# Editing a minibinder against D,D-heptose 1,7-bisphosphate phosphatase

The surface that this binder covered ran along one face of a target helix, across a neighbouring strand and its loops, and onto another helix bearing charged side chains. It belonged to D,D-heptose 1,7-bisphosphate phosphatase from Rhodobacterales, and the binder was an 83-residue helical miniprotein.

The target sequence: MLRPALFLDRDGVVNEETNFCHRPEDFHPRKGIFDLVRLARNAGRSVIVVTNQSGIARGLFDEKIYAALTTHMLRLFEQKGAALTDVLHCPYHPEAPLAQYRVDHSWRKPRPGMILEARDRHGLDLAASALIGDRPSDIGAAQAAGLEAACLVGTTLSPEAPRPRRFAVAPDIVAASRWYADLLAKGQGG

The starting binder: MKKLSPEELEARRAKRAEEFKKAFLEYLKKTGLEANDKNRKLFFRASRSAPFIDPGMTPEERNRDFAELDRYFAEEVREARRR

All structures and binding effects described here were computed by a model, with none measured at the bench. Each round edited the best design so far, the incumbent, and was judged against it.

## Round 1: S49F

S49F was predicted to impair binding severely. Ser49, in the binder's loop after helix 2, had rested against the target's His89 and hydrogen-bonded to both its side chain and its backbone. With phenylalanine, the model could not place the binder reliably. The ring was probably too large for such a close approach, and the edit was dropped.

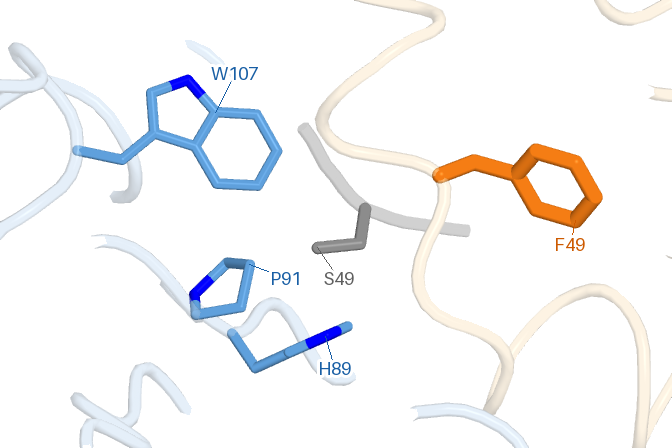
S49F beside the target's His89, Pro91 and Trp107, with the old side chain gray, the new one orange and target residues blue. Throughout, dashed lines are the polar contacts of just the one model drawn; only those that persist from model to model count as bonds in the text.

## Round 2: R45E

R45E made the binder far less likely to bind, by the model. Arg45, on binder helix 2, had lain against the target's Leu74 and Asp86 and hydrogen-bonded to its Leu84 backbone. Glutamate left no dependable complex, plausibly because its negative charge was repelled by the target's Asp86. Arginine stayed.

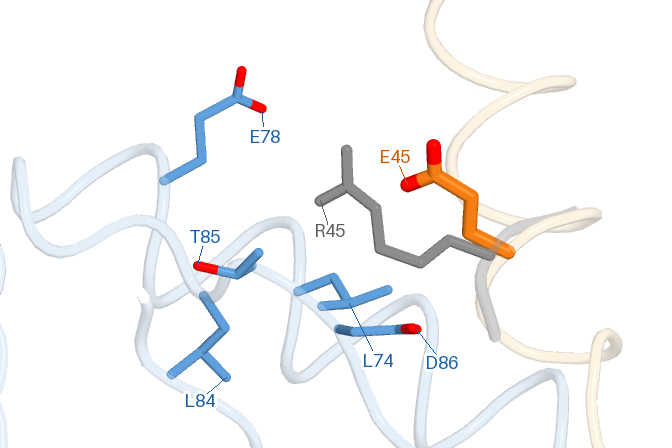
R45E with the target's Leu74, Glu78, Leu84 and Asp86.

## Round 3: K30V, L42Y and F66M

Together, K30V, L42Y and F66M were expected to reduce affinity sharply. The binder's Lys30 had made no lasting target contact, while Leu42 had leaned on the target's Arg75 and Phe66 on its Arg121. The variant's placement was uncertain. Tyrosine may have crowded the target helix, but no edit could be singled out, and all were discarded.

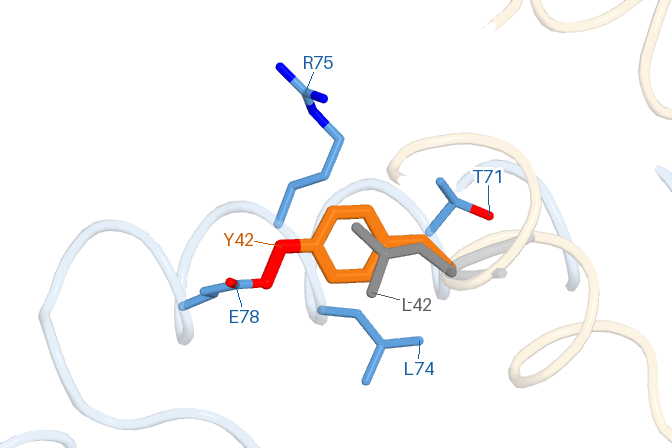
L42Y near the target's Thr71, Leu74, Arg75 and Glu78.

## Round 4: A50D

A50D was predicted to impair binding. The methyl group of Ala50, in the binder's loop, had nestled against the target's Tyr92 and Trp107, whereas the aspartate version had no trustworthy docking. Pressing a carboxylate against aromatic rings would cost it water with little in return, a likely reason for the decline. Alanine remained.

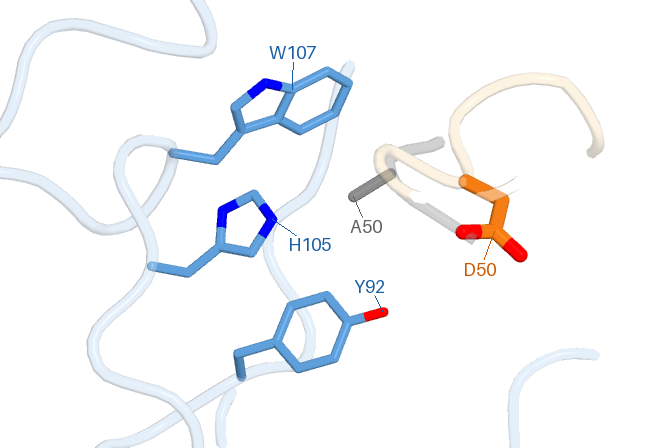
A50D facing the target's Tyr92, His105 and Trp107.

## Round 5: R45I

R45I was expected to enhance affinity greatly. Isoleucine kept contact with the target's Leu74 but gave up arginine's contact with Asp86 and its hydrogen bond to the Leu84 backbone. The binder's Ala23 also left the target's Lys64.

Those contacts were evidently dispensable. Taken with the glutamate result, this suggested that the site suited a compact hydrophobic group, which can cover a leucine without burying a charge. The R45I design became the incumbent.

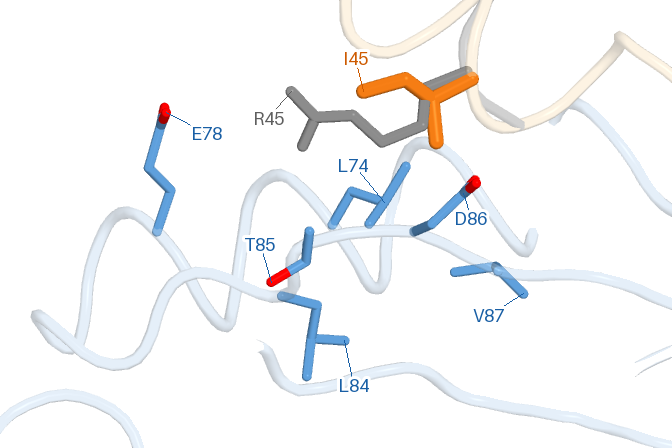
R45I among the target's Leu74, Glu78, Asp86 and Val87.

## Round 6: R48N

With R48N, binding was much less likely, by the model. The binder's loop residue Arg48 had formed a salt bridge with the target's Asp86, while sitting near the like charge of its Arg121. Asparagine replaced that arrangement with a backbone hydrogen bond to Arg121. The binder's Ser49 and Ala50 gained contacts on the target strand, but its Phe43 lost the target's Ala67. This mixed exchange did not clearly explain so large a decline. The edit was set aside.

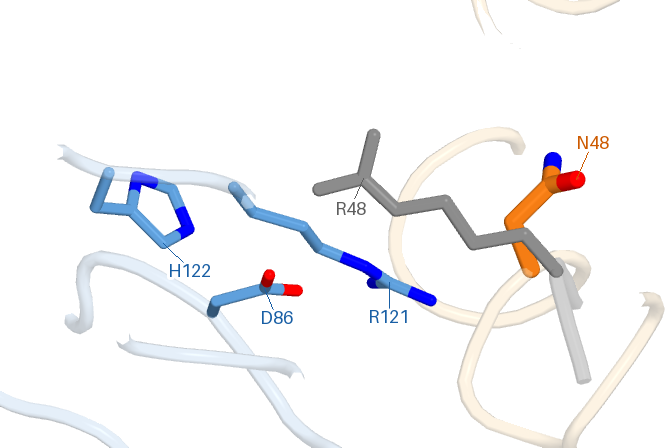
R48N alongside the target's Asp86, Arg121 and His122.

## Round 7: F66L

F66L was predicted to improve binding. In the incumbent, Phe66 on binder helix 3 had only grazed the target's Glu117 and Arg121, but leucine settled against Arg121. Elsewhere, the binder's Ser49 gained hydrogen bonds to the target's Tyr66 and Val87 backbone. The smaller side chain may have fitted the arginine's hydrocarbon stem better and let the binder seat more closely. F66L joined R45I in the incumbent.

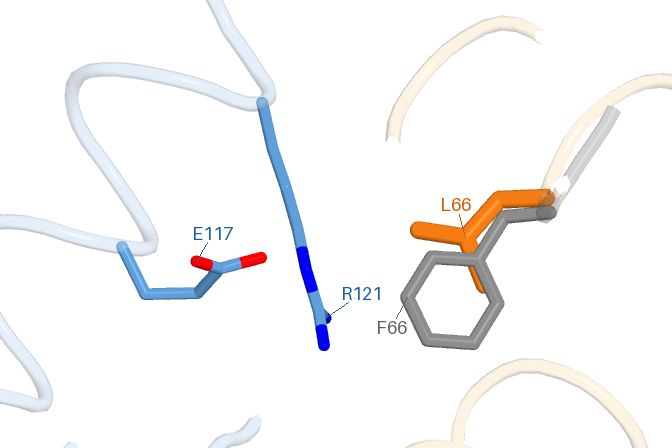
F66L next to the target's Glu117 and Arg121.

## Round 8: L42Q, S49R and A50S

The combination of L42Q, S49R and A50S was expected to reduce affinity heavily. The binder's Leu42 had covered the target's Leu74 and Arg75, Ser49 had hydrogen-bonded to its Tyr66, Val87 and His89, and Ala50 had touched its His89 and Pro91. No reliable complex emerged. A long arginine at 49 could have been too bulky, though making the other two positions polar may have mattered as much. None was kept.

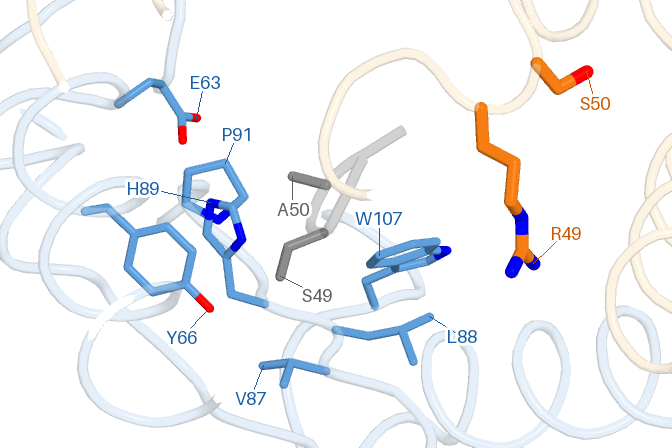
S49R and A50S, laid onto the earlier design's pose, near the target's Tyr66, Val87, His89 and Pro91.

## Round 9: R48T, S49G and D54L

R48T, S49G and D54L together made binding more likely, by the model. The binder's Thr48 lost the salt bridge to the target's Asp86, but kept a backbone hydrogen bond to its Arg121 and added a side-chain one, with no like charges now facing each other. Gly49 surrendered serine's hydrogen bonds and just brushed the target's His89 and Trp107. Binder position 54 had no persistent target contact before or after.

The binder's Ala50 took over the backbone pairing with His89 and moved from the target's Pro91 to its Tyr92 and Trp107, while binder Pro51 left Trp107. Glycine's flexibility may have allowed this reseating, but the credit could not be divided. All three edits entered the incumbent.

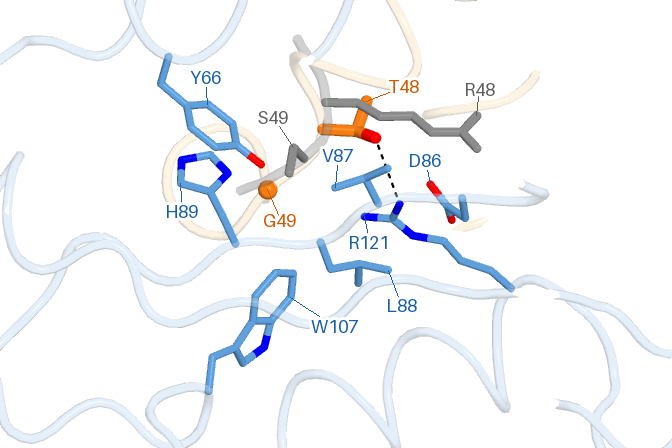
S49G and R48T with the target's Asp86, His89, Trp107 and Arg121.

## Round 10: E26P, Y27I and P59T

For E26P, Y27I and P59T, the prediction was badly impaired binding. On binder helix 1, Pro26 lost glutamate's salt bridge to the target's Lys64, and Ile27 reached its Ala68 but no longer its Thr71. On helix 3, Thr59 lost proline's contact with the target's Asp120.

The binder shifted, bringing its Phe20 onto the target's Glu63 and Ala67 but breaking the hydrogen bonds from Asn39 to the target's Arg75 and from Thr48 to its Arg121. Proline may have distorted helix 1, although its effect was not isolated. The incumbent stood.

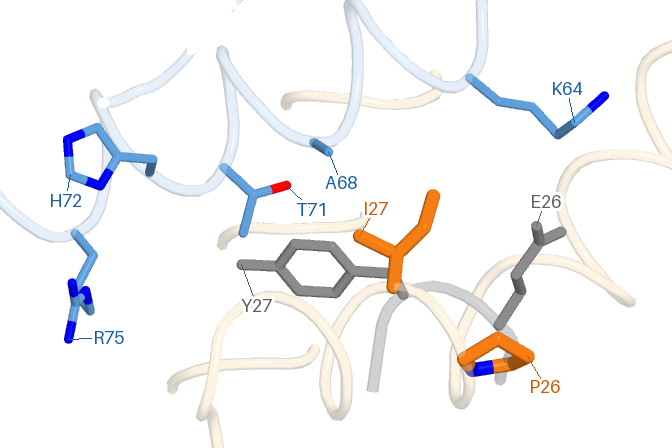
Y27I and E26P opposite the target's Lys64, Ala68 and Thr71.

## Round 11: A50I, P51M and I53K

A50I, P51M and I53K left the binder far less likely to bind, by the model. In its loop, Ala50 had met the target's His89, Tyr92 and Trp107, Pro51 its Glu63, Pro91 and Tyr92, and Ile53 its Trp107. The edited binder found no convincing position. Added bulk, lost proline rigidity or a charge beside the tryptophan could each have contributed, and the set was rejected.

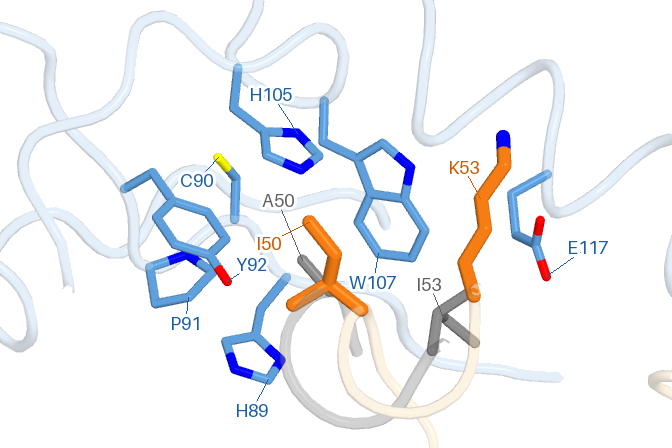
A50I and I53K around the target's His89, Tyr92, Trp107 and Glu117.

## Round 12: N63D

N63D was expected to reduce affinity substantially. Asn63, on binder helix 3, had hydrogen-bonded to the backbone of the target's Asp120, but aspartate held no stable contact. It lacks asparagine's amide donor and brings negative charge toward an acidic neighbour, which probably explained the loss.

The effects spread, as the binder's Thr48 lost its side-chain bond to the target's Arg121, and the backbone pairing with the target's His89 slipped from Ala50 to Gly49. Asparagine was retained.

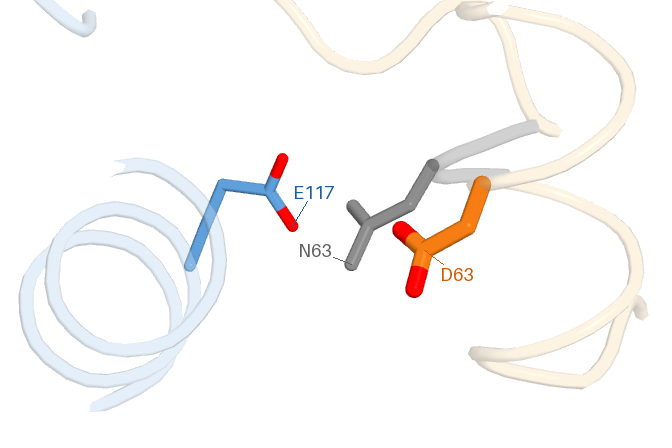
N63D, with the old binder laid onto the new pose, near the target's Glu117.

## Round 13: F43Y, A46S and G49K

Combining F43Y, A46S and G49K was predicted to impair binding strongly. On binder helix 2, Phe43 had touched the target's Ala67, and Ala46 had fitted against its Ala67, Thr70 and Thr71. Gly49 had skimmed its His89 and Trp107. The model could not settle on a complex. Another large residue at 49 was a plausible cause, as were new hydroxyls in a snug helix contact. The edits were abandoned.

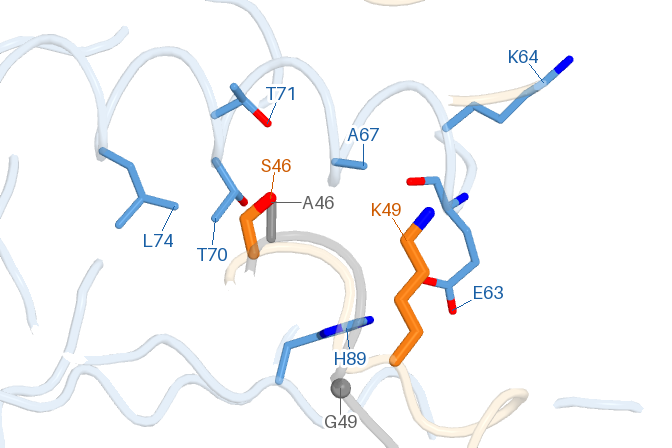
A46S and G49K, laid onto the earlier design's pose, by the target's Ala67, Thr70, Thr71 and His89.

## Round 14: T48F

T48F made binding much less likely, by the model. Phenylalanine preserved the backbone hydrogen bond to the target's Arg121 but had no hydroxyl for the side-chain bond. The binder's Ala50 lost the target's Tyr92 and its pairing with His89, while Leu42 gained contact with the target's Glu78. The ring seemed to unseat the loop, and threonine stayed.

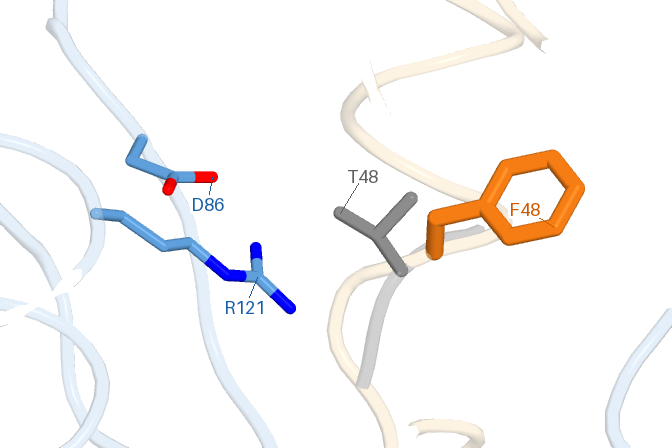
T48F beside the target's Asp86 and Arg121.

## Round 15: T48E

T48E was expected to reduce affinity steeply. Where threonine had hydrogen-bonded to the target's Arg121, glutamate might have offered a salt bridge, yet no credible complex formed. The target's Asp86 also bordered this site and may have repelled the acid. The incumbent was unchanged.

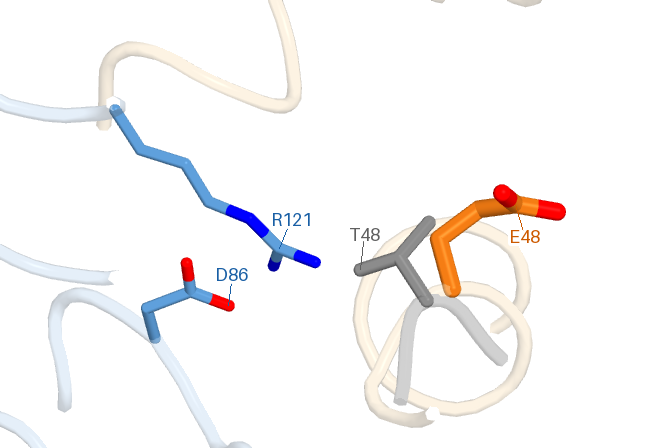
T48E with the target's Asp86 and Arg121.

## Round 16: K38R

K38R was predicted to impair binding greatly. Lys38, on binder helix 2, had lain along the target's Glu78 and formed a salt bridge with it. Arginine kept the charge, but the binder's position became uncertain. The contacts did not explain such a large effect from so conservative an edit. Lysine remained.

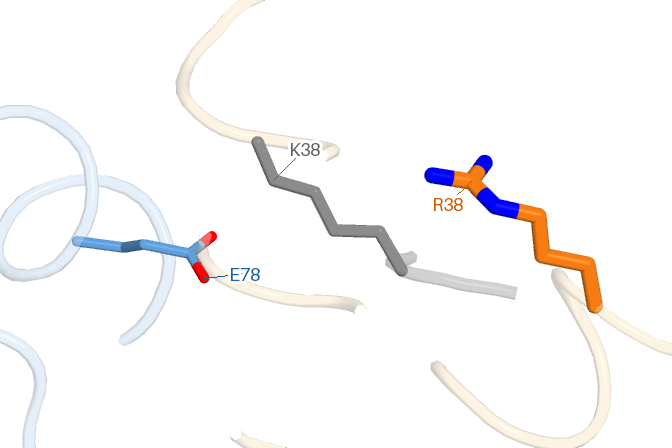
K38R, laid onto the earlier design's pose, near the target's Glu78.

## Round 17: K38Y, F43P and A50V

With K38Y, F43P and A50V, the model found binding far less likely. The edits replaced the binder's partners for the target's Glu78, its Ala67, and its His89, Tyr92 and Trp107, respectively, and left no dependable complex. Lost charge, a proline within helix 2 and branching at 50 were all possible causes. None was carried forward.

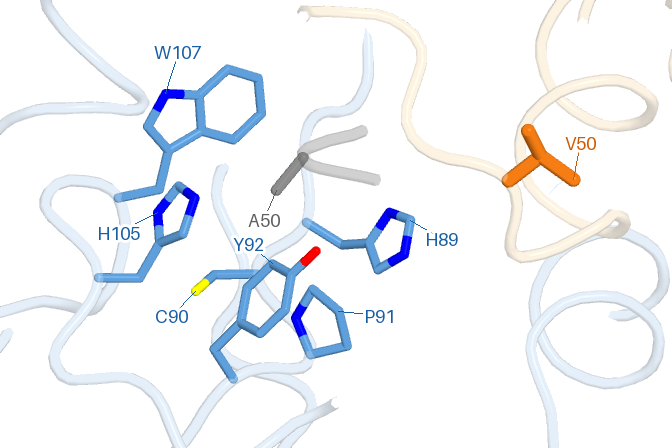
A50V, laid onto the earlier design's pose, by the target's His89, Tyr92 and Trp107.

## What the predictions favored

The best design came from round 9 and carried R45I, R48T, S49G, D54L and F66L. It was expected to have much higher affinity than the starting binder, and its interface was modelled with confidence.

The final sequence: MKKLSPEELEARRAKRAEEFKKAFLEYLKKTGLEANDKNRKLFFIASTGAPFILPGMTPEERNRDLAELDRYFAEEVREARRR

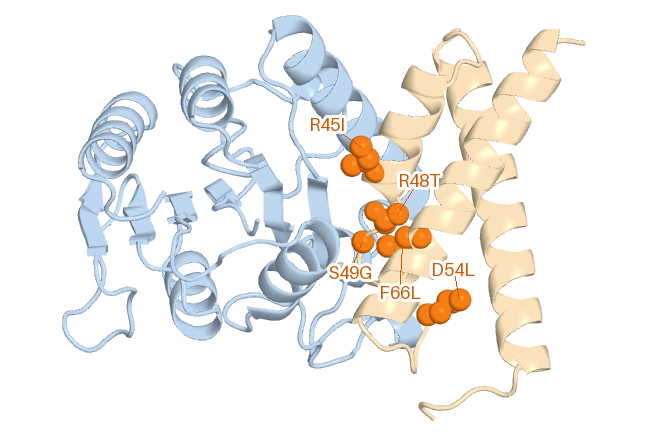
The whole final complex, with the target pale blue, the binder pale orange and side chains that differ from the start as orange spheres.

Along the target helix, the predictions favored nonpolar binder residues: Ile45 and Leu42 over Leu74, Phe43 at Ala67, and a small Ala46 against Ala67, Thr70 and Thr71. The binder's Tyr27 covered the target's Ala68 and Thr71, and its Glu26, Lys38 and Asn39 supplied polar partners for the target's Lys64, Glu78 and Arg75. Among these, only positions 38 and 45 were edited alone.

In the binder's loop, the predictions favored small residues: Thr48 bonding to the target's Arg121, Gly49 leaving room, and Ala50 pairing with its His89 backbone, with Pro51 and Ile53 helping to cover its Tyr92 and Trp107. On helix 3, they favored Leu66 against the target's Arg121 and a neutral Asn63 at its Asp120 backbone, while Arg62 bridged to its Glu117 and Asp120.

The features to avoid, by the model, were acids at binder positions 45, 48, 50 and 63, aromatic bulk at 48 or 49, asparagine at 48 and even arginine at 38. Every variant that enlarged position 49 or 50 was predicted to impair binding, though most carried other edits too.